Researcher: The target is a ribosomal subunit interface protein from Alcaligenaceae, possibly just one domain of it, and the binder is a nanobody.

Target: MQIQINTDSHIQSSTELRERATAIIQQELKHQQQHLTRVELHLSDVNSGKSGAADKRCLIEARPAGLNPLSAEHKAPDIQLAITEAARQLNRALNTAIAKANSK

Starting design: QVQLVESGGGSVQAGGSLRLSCAASGSISSFYAVGWFRQAPGKEREGVAALRISWDYPYYANSVKGRFTVSLDNAKNTVYLQMNSLKPEDTALYYCAARREPSIGGLDPEKYSYWGQGTQVTVSA

Predicted starting complex, target first:
Amino acid sequence: MQIQINTDSHIQSSTELRERATAIIQQELKHQQQHLTRVELHLSDVNSGKSGAADKRCLIEARPAGLNPLSAEHKAPDIQLAITEAARQLNRALNTAIAKANSK
Amino acid sequence: QVQLVESGGGSVQAGGSLRLSCAASGSISSFYAVGWFRQAPGKEREGVAALRISWDYPYYANSVKGRFTVSLDNAKNTVYLQMNSLKPEDTALYYCAARREPSIGGLDPEKYSYWGQGTQVTVSA
């Protein structure tokens, strides 16, 4: 499973961030690897540090084999939490879509 | 600043076909998505079709699925909307729009930041 990570100008991209994001995605989607060739993350700071509440955003897109693309997003105060919760939402959506495709 | 220019609108009878073109002044591959929207008199602007650019993946409104096809020609920096089996209900001003920011809601006009001036499509009974 290939993991592509994109950041906006307000999120500092670093080797540490990329390694942490990759580890989270591999863990949360570990049962989906046979269905996924690529996952894209889009990381952003949507409030530019205004109130300090849930201002980090993760959008995850996946293109499962033989299915329509799926996406999920989450906002949190911490970027790793945003990634984790978005990945969990995507995993649930993948489970639903795969079950639906198999129920014929 | 990017400019979007639509062309290919016109008048046809029901059952006919038209192909709309959307040419961009900047690189179309730099956008997250390019979409087609329409507005009939007295109605709100609505999403018709959109293309997730880097994945070359189309989205369609239910009312046009099976009749319309959105596609990209990277060499010409142009997005097309092929409209087949046209109905009087398809009569509207058609807009090309683009967005850079990734977001859920690919057919939501509020998610799009760059807009063309529109091209009229008229389908008579």

How does this design sit on the target?

Modeller: It has no reliable predicted position, so we can't yet assign contacts. All structures and outcomes here are computed, with no experiment behind them. Residues are numbered sequentially along each chain, without an antibody numbering scheme.

Researcher: Take Y57I, in the binder's CDR2 loop. How does predicted binding shift, if at all?

Modeller: It shifts downward. Trading an aromatic ring and hydroxyl for a branched hydrocarbon leaves the placement uncertain, so no contact explains the drop.

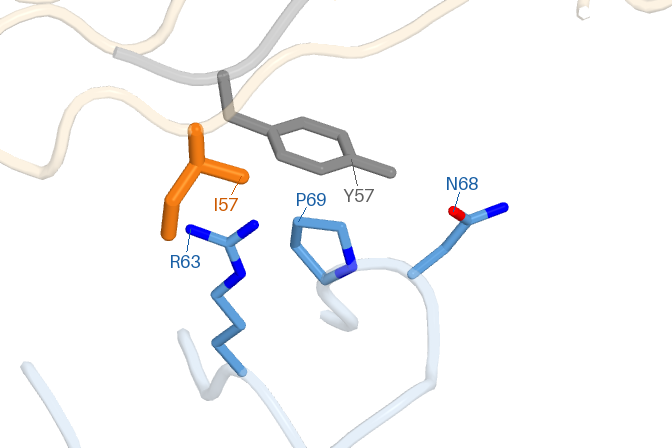
Y57I near target R63, N68 and P69, with the old side chain gray, the new one orange and target residues blue. Here and below, any dashes link polar atoms that lie close in one sampled model; the text goes by what most predictions agree on, which may be fewer bonds.

Researcher: Does Y32N, in CDR1, reduce predicted affinity?

Modeller: Yes, it seems to. Asparagine is smaller and more polar than tyrosine, but with neither version docking clearly, I can't say what is lost.

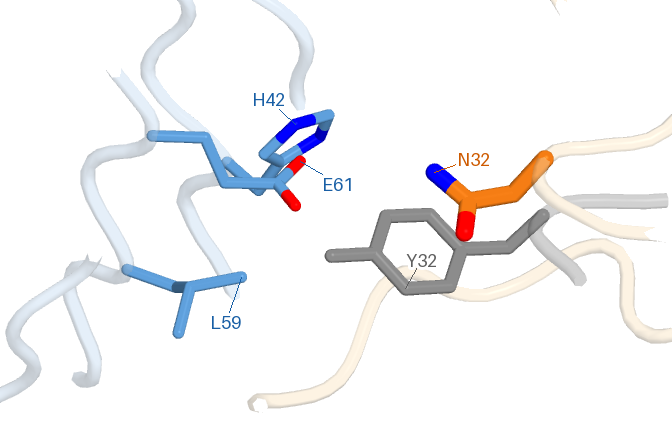
Y32N with target H42, L59 and E61.

Researcher: Will Y59F, in CDR2, let the modelled binder engage more strongly?

Modeller: No, about as strongly. F59 makes no consistent contact with the target, and the hydroxyl seems dispensable here. We keep the starting design.

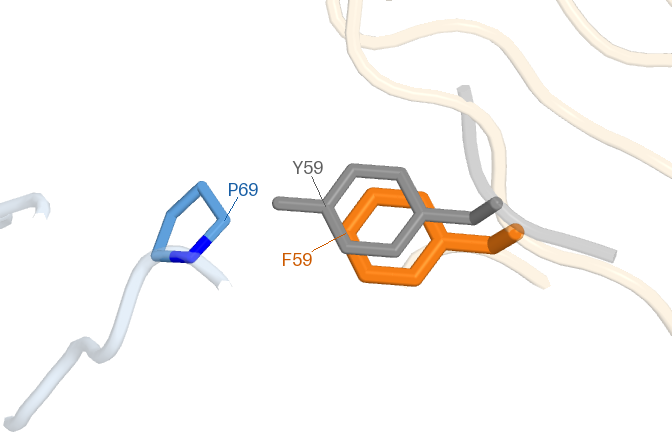
Y59F with target P69.

Researcher: Compare the CDR2 mutant W55T with the starting design. Which is predicted to bind more tightly?

Modeller: The starting design. Threonine offers far less surface than tryptophan, which might matter, though neither design settles into place.

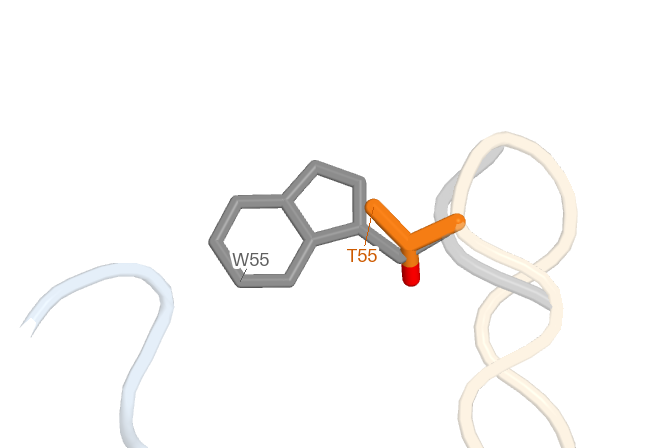
W55T, with the old binder laid onto the new pose and no target residue close enough to draw.

Researcher: How does computed binding move with Y32F in CDR1 plus R52Q and S54N in CDR2?

Modeller: Downward. The mutant drops a hydroxyl and a positive charge and enlarges a serine. Its position stays unresolved, and I can't separate the three effects.

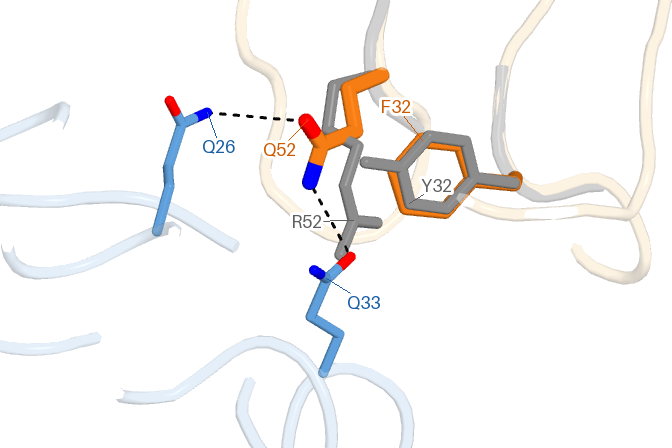
R52Q and Y32F with target Q26 and Q33, the old binder laid onto the new pose.

Researcher: Does combining Y32R, Y57L and the CDR3 substitution S103Q lower the expected affinity?

Modeller: Yes, it appears to. Two aromatic rings go at once, but there is still no dependable interface, and no single substitution can be blamed.

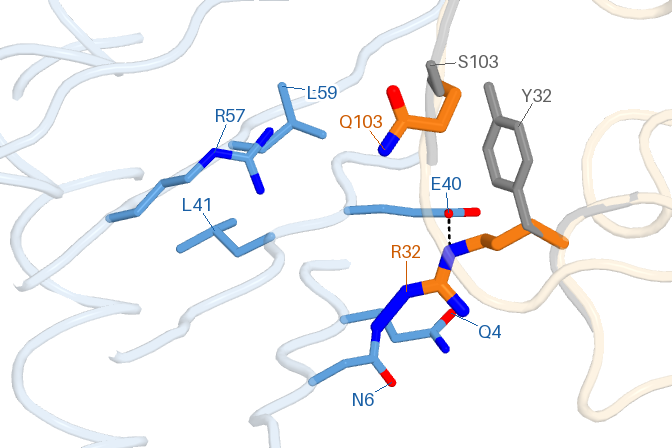
Y32R and S103Q with target residues including E40, R57 and L59, the old binder laid onto the new pose.

Researcher: Will W55I in CDR2, with S103F and I104R in CDR3, give stronger predicted engagement?

Modeller: No, weaker. This removes a large ring from one loop and adds a ring and a charge to another. The docking remains too uncertain to show why it suffers.

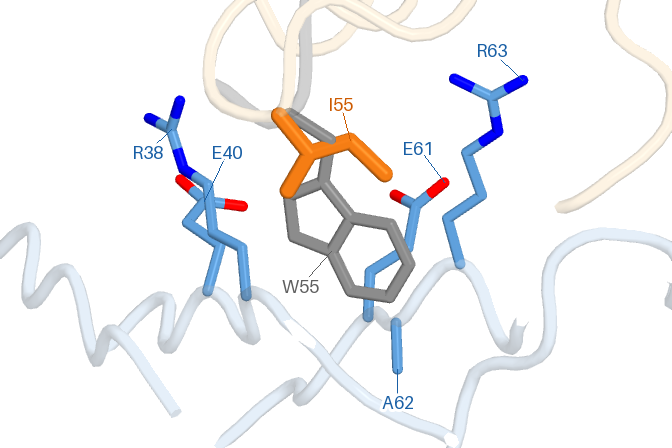
W55I with target residues including E40, E61 and R63, the old binder laid onto the new pose.

Researcher: Between R52G, in CDR2, and the starting design, which should bind more tightly?

Modeller: The predictions favor the starting design. Glycine removes the charged side chain and may loosen the loop, though there are no trustworthy contacts to check that against.

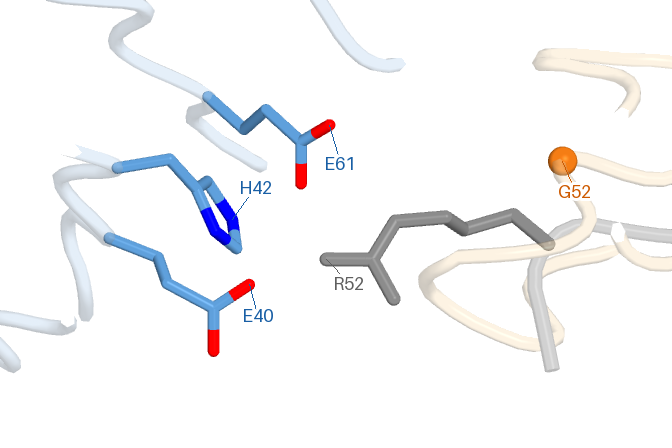
R52G with target E40, H42 and E61.

Researcher: What happens to predicted binding with I104Q, in CDR3?

Modeller: It shifts upward, and the binder now takes a defined position. Q104 hydrogen bonds to S71 on a target strand. Isoleucine's side chain can't do that, so the amide probably helps locate the loop. This becomes the best design so far.

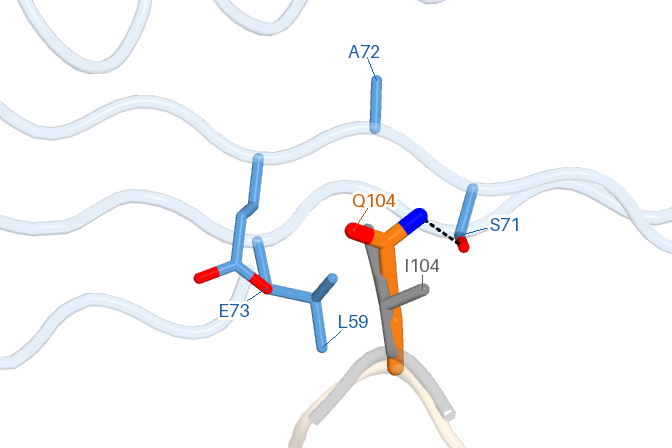
I104Q with target L59, S71, A72 and E73.

Researcher: On that background, does Y32K reduce predicted affinity?

Modeller: Binder Y32 lies against E61, on a target strand, and hydrogen bonds to it. Replacing it does reduce predicted affinity, sharply, and the defined position is lost. Lysine might look a natural partner for glutamate, but a flexible charged chain apparently can't stand in for the flat ring and its hydroxyl.

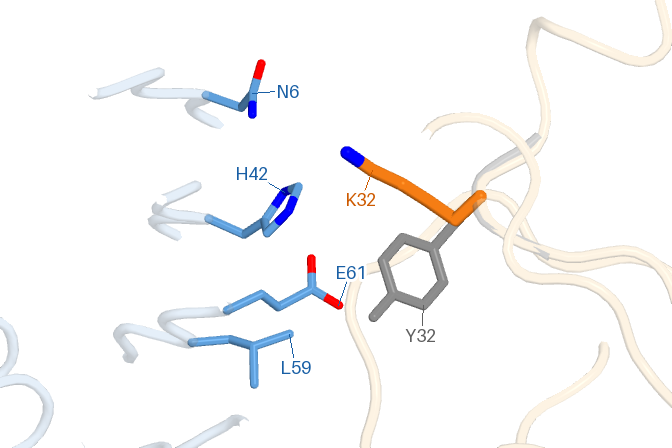
Y32K laid onto the earlier design's pose, with target N6, H42, L59 and E61.

Researcher: Now that Y32 touches target E61, will Y32N let the modelled binder engage more strongly?

Modeller: No, much less strongly, and again the placement becomes uncertain. Asparagine can form hydrogen bonds, but it is probably too short to reach as tyrosine does and too small to cover the same surface.

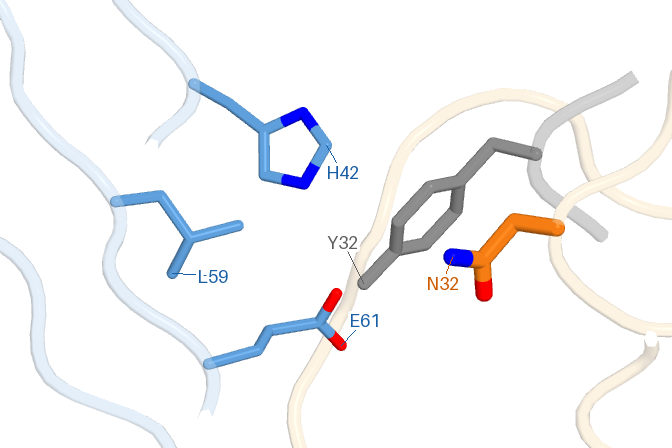
Y32N with target H42, L59 and E61.

Researcher: Compare G106F, in CDR3, with the best design so far. Which has the tighter predicted binding?

Modeller: Binder G106 has no lasting contact with the target. The mutant is predicted to bind far more tightly, and we carry it forward. F106 only grazes target E61, too little to explain such a gain. Replacing glycine may restrict the loop to a useful shape, but that is an inference.

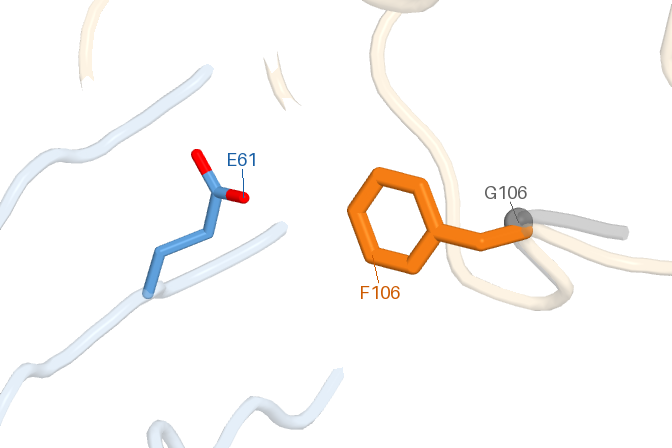
G106F with target E61.

Researcher: Binder Y32 still rests on target E61 and hydrogen bonds to it. How does computed binding shift with Y32Q?

Modeller: Downward. Q32 keeps a hydrogen bond to E61 but loses the packing, and a new contact between binder Q104 and target A72 doesn't make up for it. That suggests the ring matters as well as the polar tip. Y32 stays.

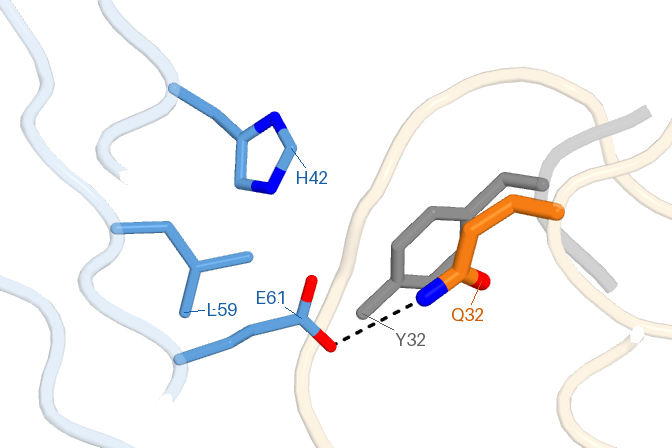
Y32Q with target H42, L59 and E61.

Researcher: Does Y57F weaken the expected affinity?

Modeller: Binder Y57 meets a target loop, hydrogen bonding to N68 and resting on P69. And yes, expected affinity falls. F57 lies against target R63, N68 and P69, and binder W55 gains contact with target A62, but the hydrogen bond is gone. The hydroxyl seems worth more than the extra packing, which also fits the earlier decline with isoleucine.

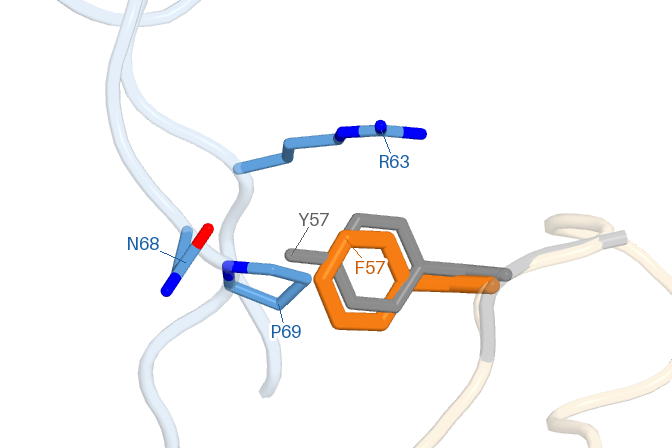
Y57F with target R63, N68 and P69.

Researcher: Will E101R, D108K and S113A together, all in CDR3, strengthen predicted engagement?

Modeller: None of the original residues holds a steady contact with the target, and the mutant is predicted to engage about as strongly. The replacements make no stable contacts either, which may be why two charge reversals have so little net effect. We don't keep this set.

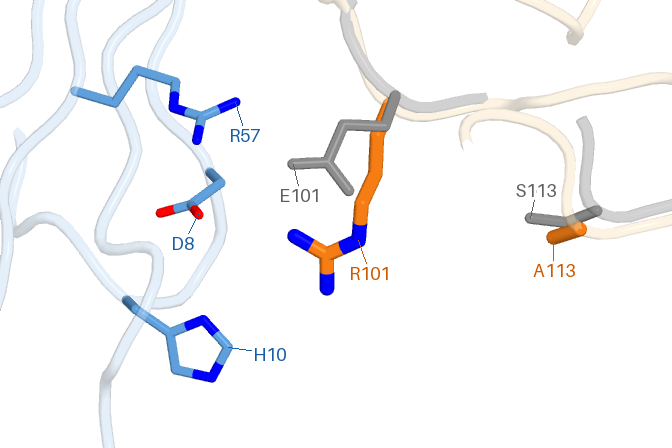
E101R and S113A with target D8, H10 and R57.

Researcher: Take Y59F in CDR2 with R99K and D108K in CDR3. Does the mutant or the best design so far bind more tightly in the predictions?

Modeller: Binder Y59 just brushes target P69, while R99 and D108 have no persistent target contacts. The mutant comes out ahead, so all three are kept. None of the new side chains touches the target consistently, but binder Q104 now packs against target L59, hinting at an indirect adjustment of CDR3. Y59F and D108K each appeared in a neutral mutant earlier, but in other contexts, so R99K can't simply take the credit.

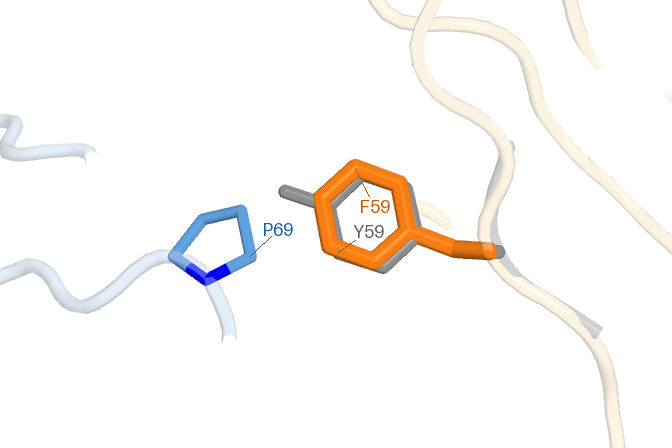
Y59F with target P69.

Researcher: Which way does modelled binding go with P102I, in CDR3?

Modeller: Binder P102 sits against target H42, and its backbone hydrogen bonds to target R57, both on strands. Modelled binding drops steeply. I102 retains both contacts, yet binder Q104 loses its packing on target L59. Proline's ring restricts the backbone, so it probably holds the loop in a shape that isoleucine doesn't maintain.

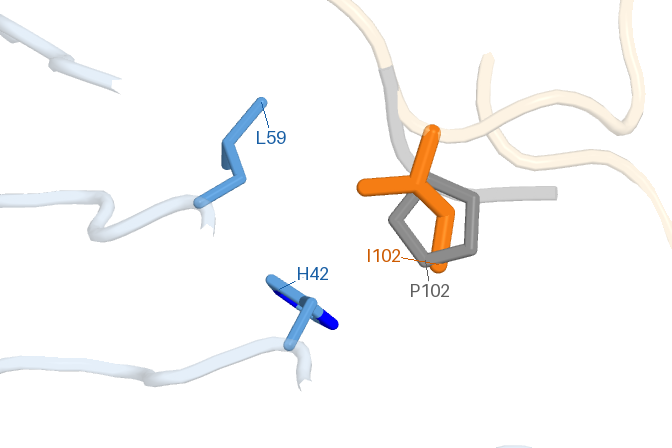
P102I with target H42 and L59.

Researcher: With that same proline meeting target H42 and R57, does P102E reduce predicted affinity?

Modeller: Yes, greatly, and the binder no longer docks convincingly. A possible charge pairing with R57 doesn't rescue it. Both replacements give up proline's rigidity, the likeliest shared cause, and glutamate also puts a charge where a compact nonpolar ring sat.

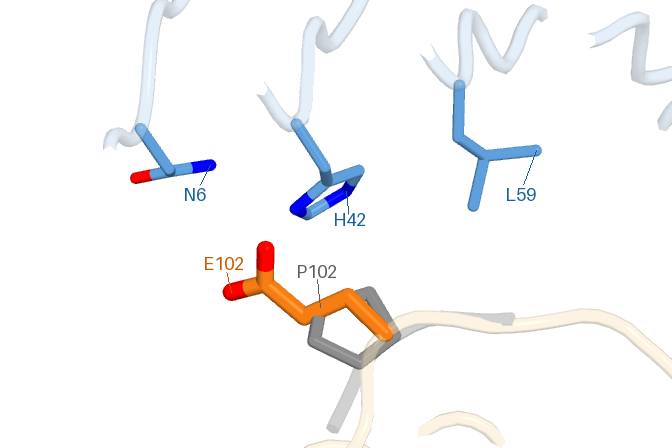
P102E with target N6, H42 and L59.

Researcher: Which design is best overall?

Modeller: The one carrying Y59F, R99K, I104Q, G106F and D108K. It has a confidently modelled interface and is predicted to bind far better than the start.

Final design: QVQLVESGGGSVQAGGSLRLSCAASGSISSFYAVGWFRQAPGKEREGVAALRISWDYPFYANSVKGRFTVSLDNAKNTVYLQMNSLKPEDTALYYCAAKREPSQGFLKPEKYSYWGQGTQVTVSA

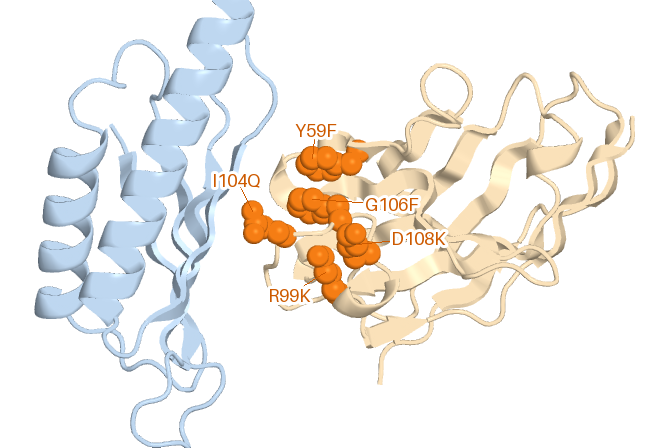
The final complex, with the target pale blue, the binder pale orange and side chains that differ from the start as orange spheres.

Researcher: So what does this target want from a binder?

Modeller: The predictions favor a binder that covers its strands and the loop residues beside them with a mix of rings and hydrogen bonding groups.

At the target's acidic pair, E40 and E61, binder R52 supplies a positive charge that forms salt bridges with both. Binder Y32 gives E61 a ring and a hydrogen bond. Binder W55 hydrogen bonds to E40 and spreads its broad ring over target E40, E61, R63 and P69. The case for R52 and W55 rests mostly on these final contacts, since their substitutions came before there was a clear pose. Binder Y57 offers a hydroxyl to target N68 and a ring to P69.

In CDR3, the predictions favor a rigid proline at 102, against target H42 and R57, and a glutamine at 104, whose amide reaches target S71 while its side chain rests on L59. They also prefer phenylalanine to glycine at 106, despite little direct contact.

They disfavor swapping Y32 for lysine or an amide, removing the hydroxyl of Y57, shrinking R52 or W55, and replacing P102, even with a residue that keeps its contacts.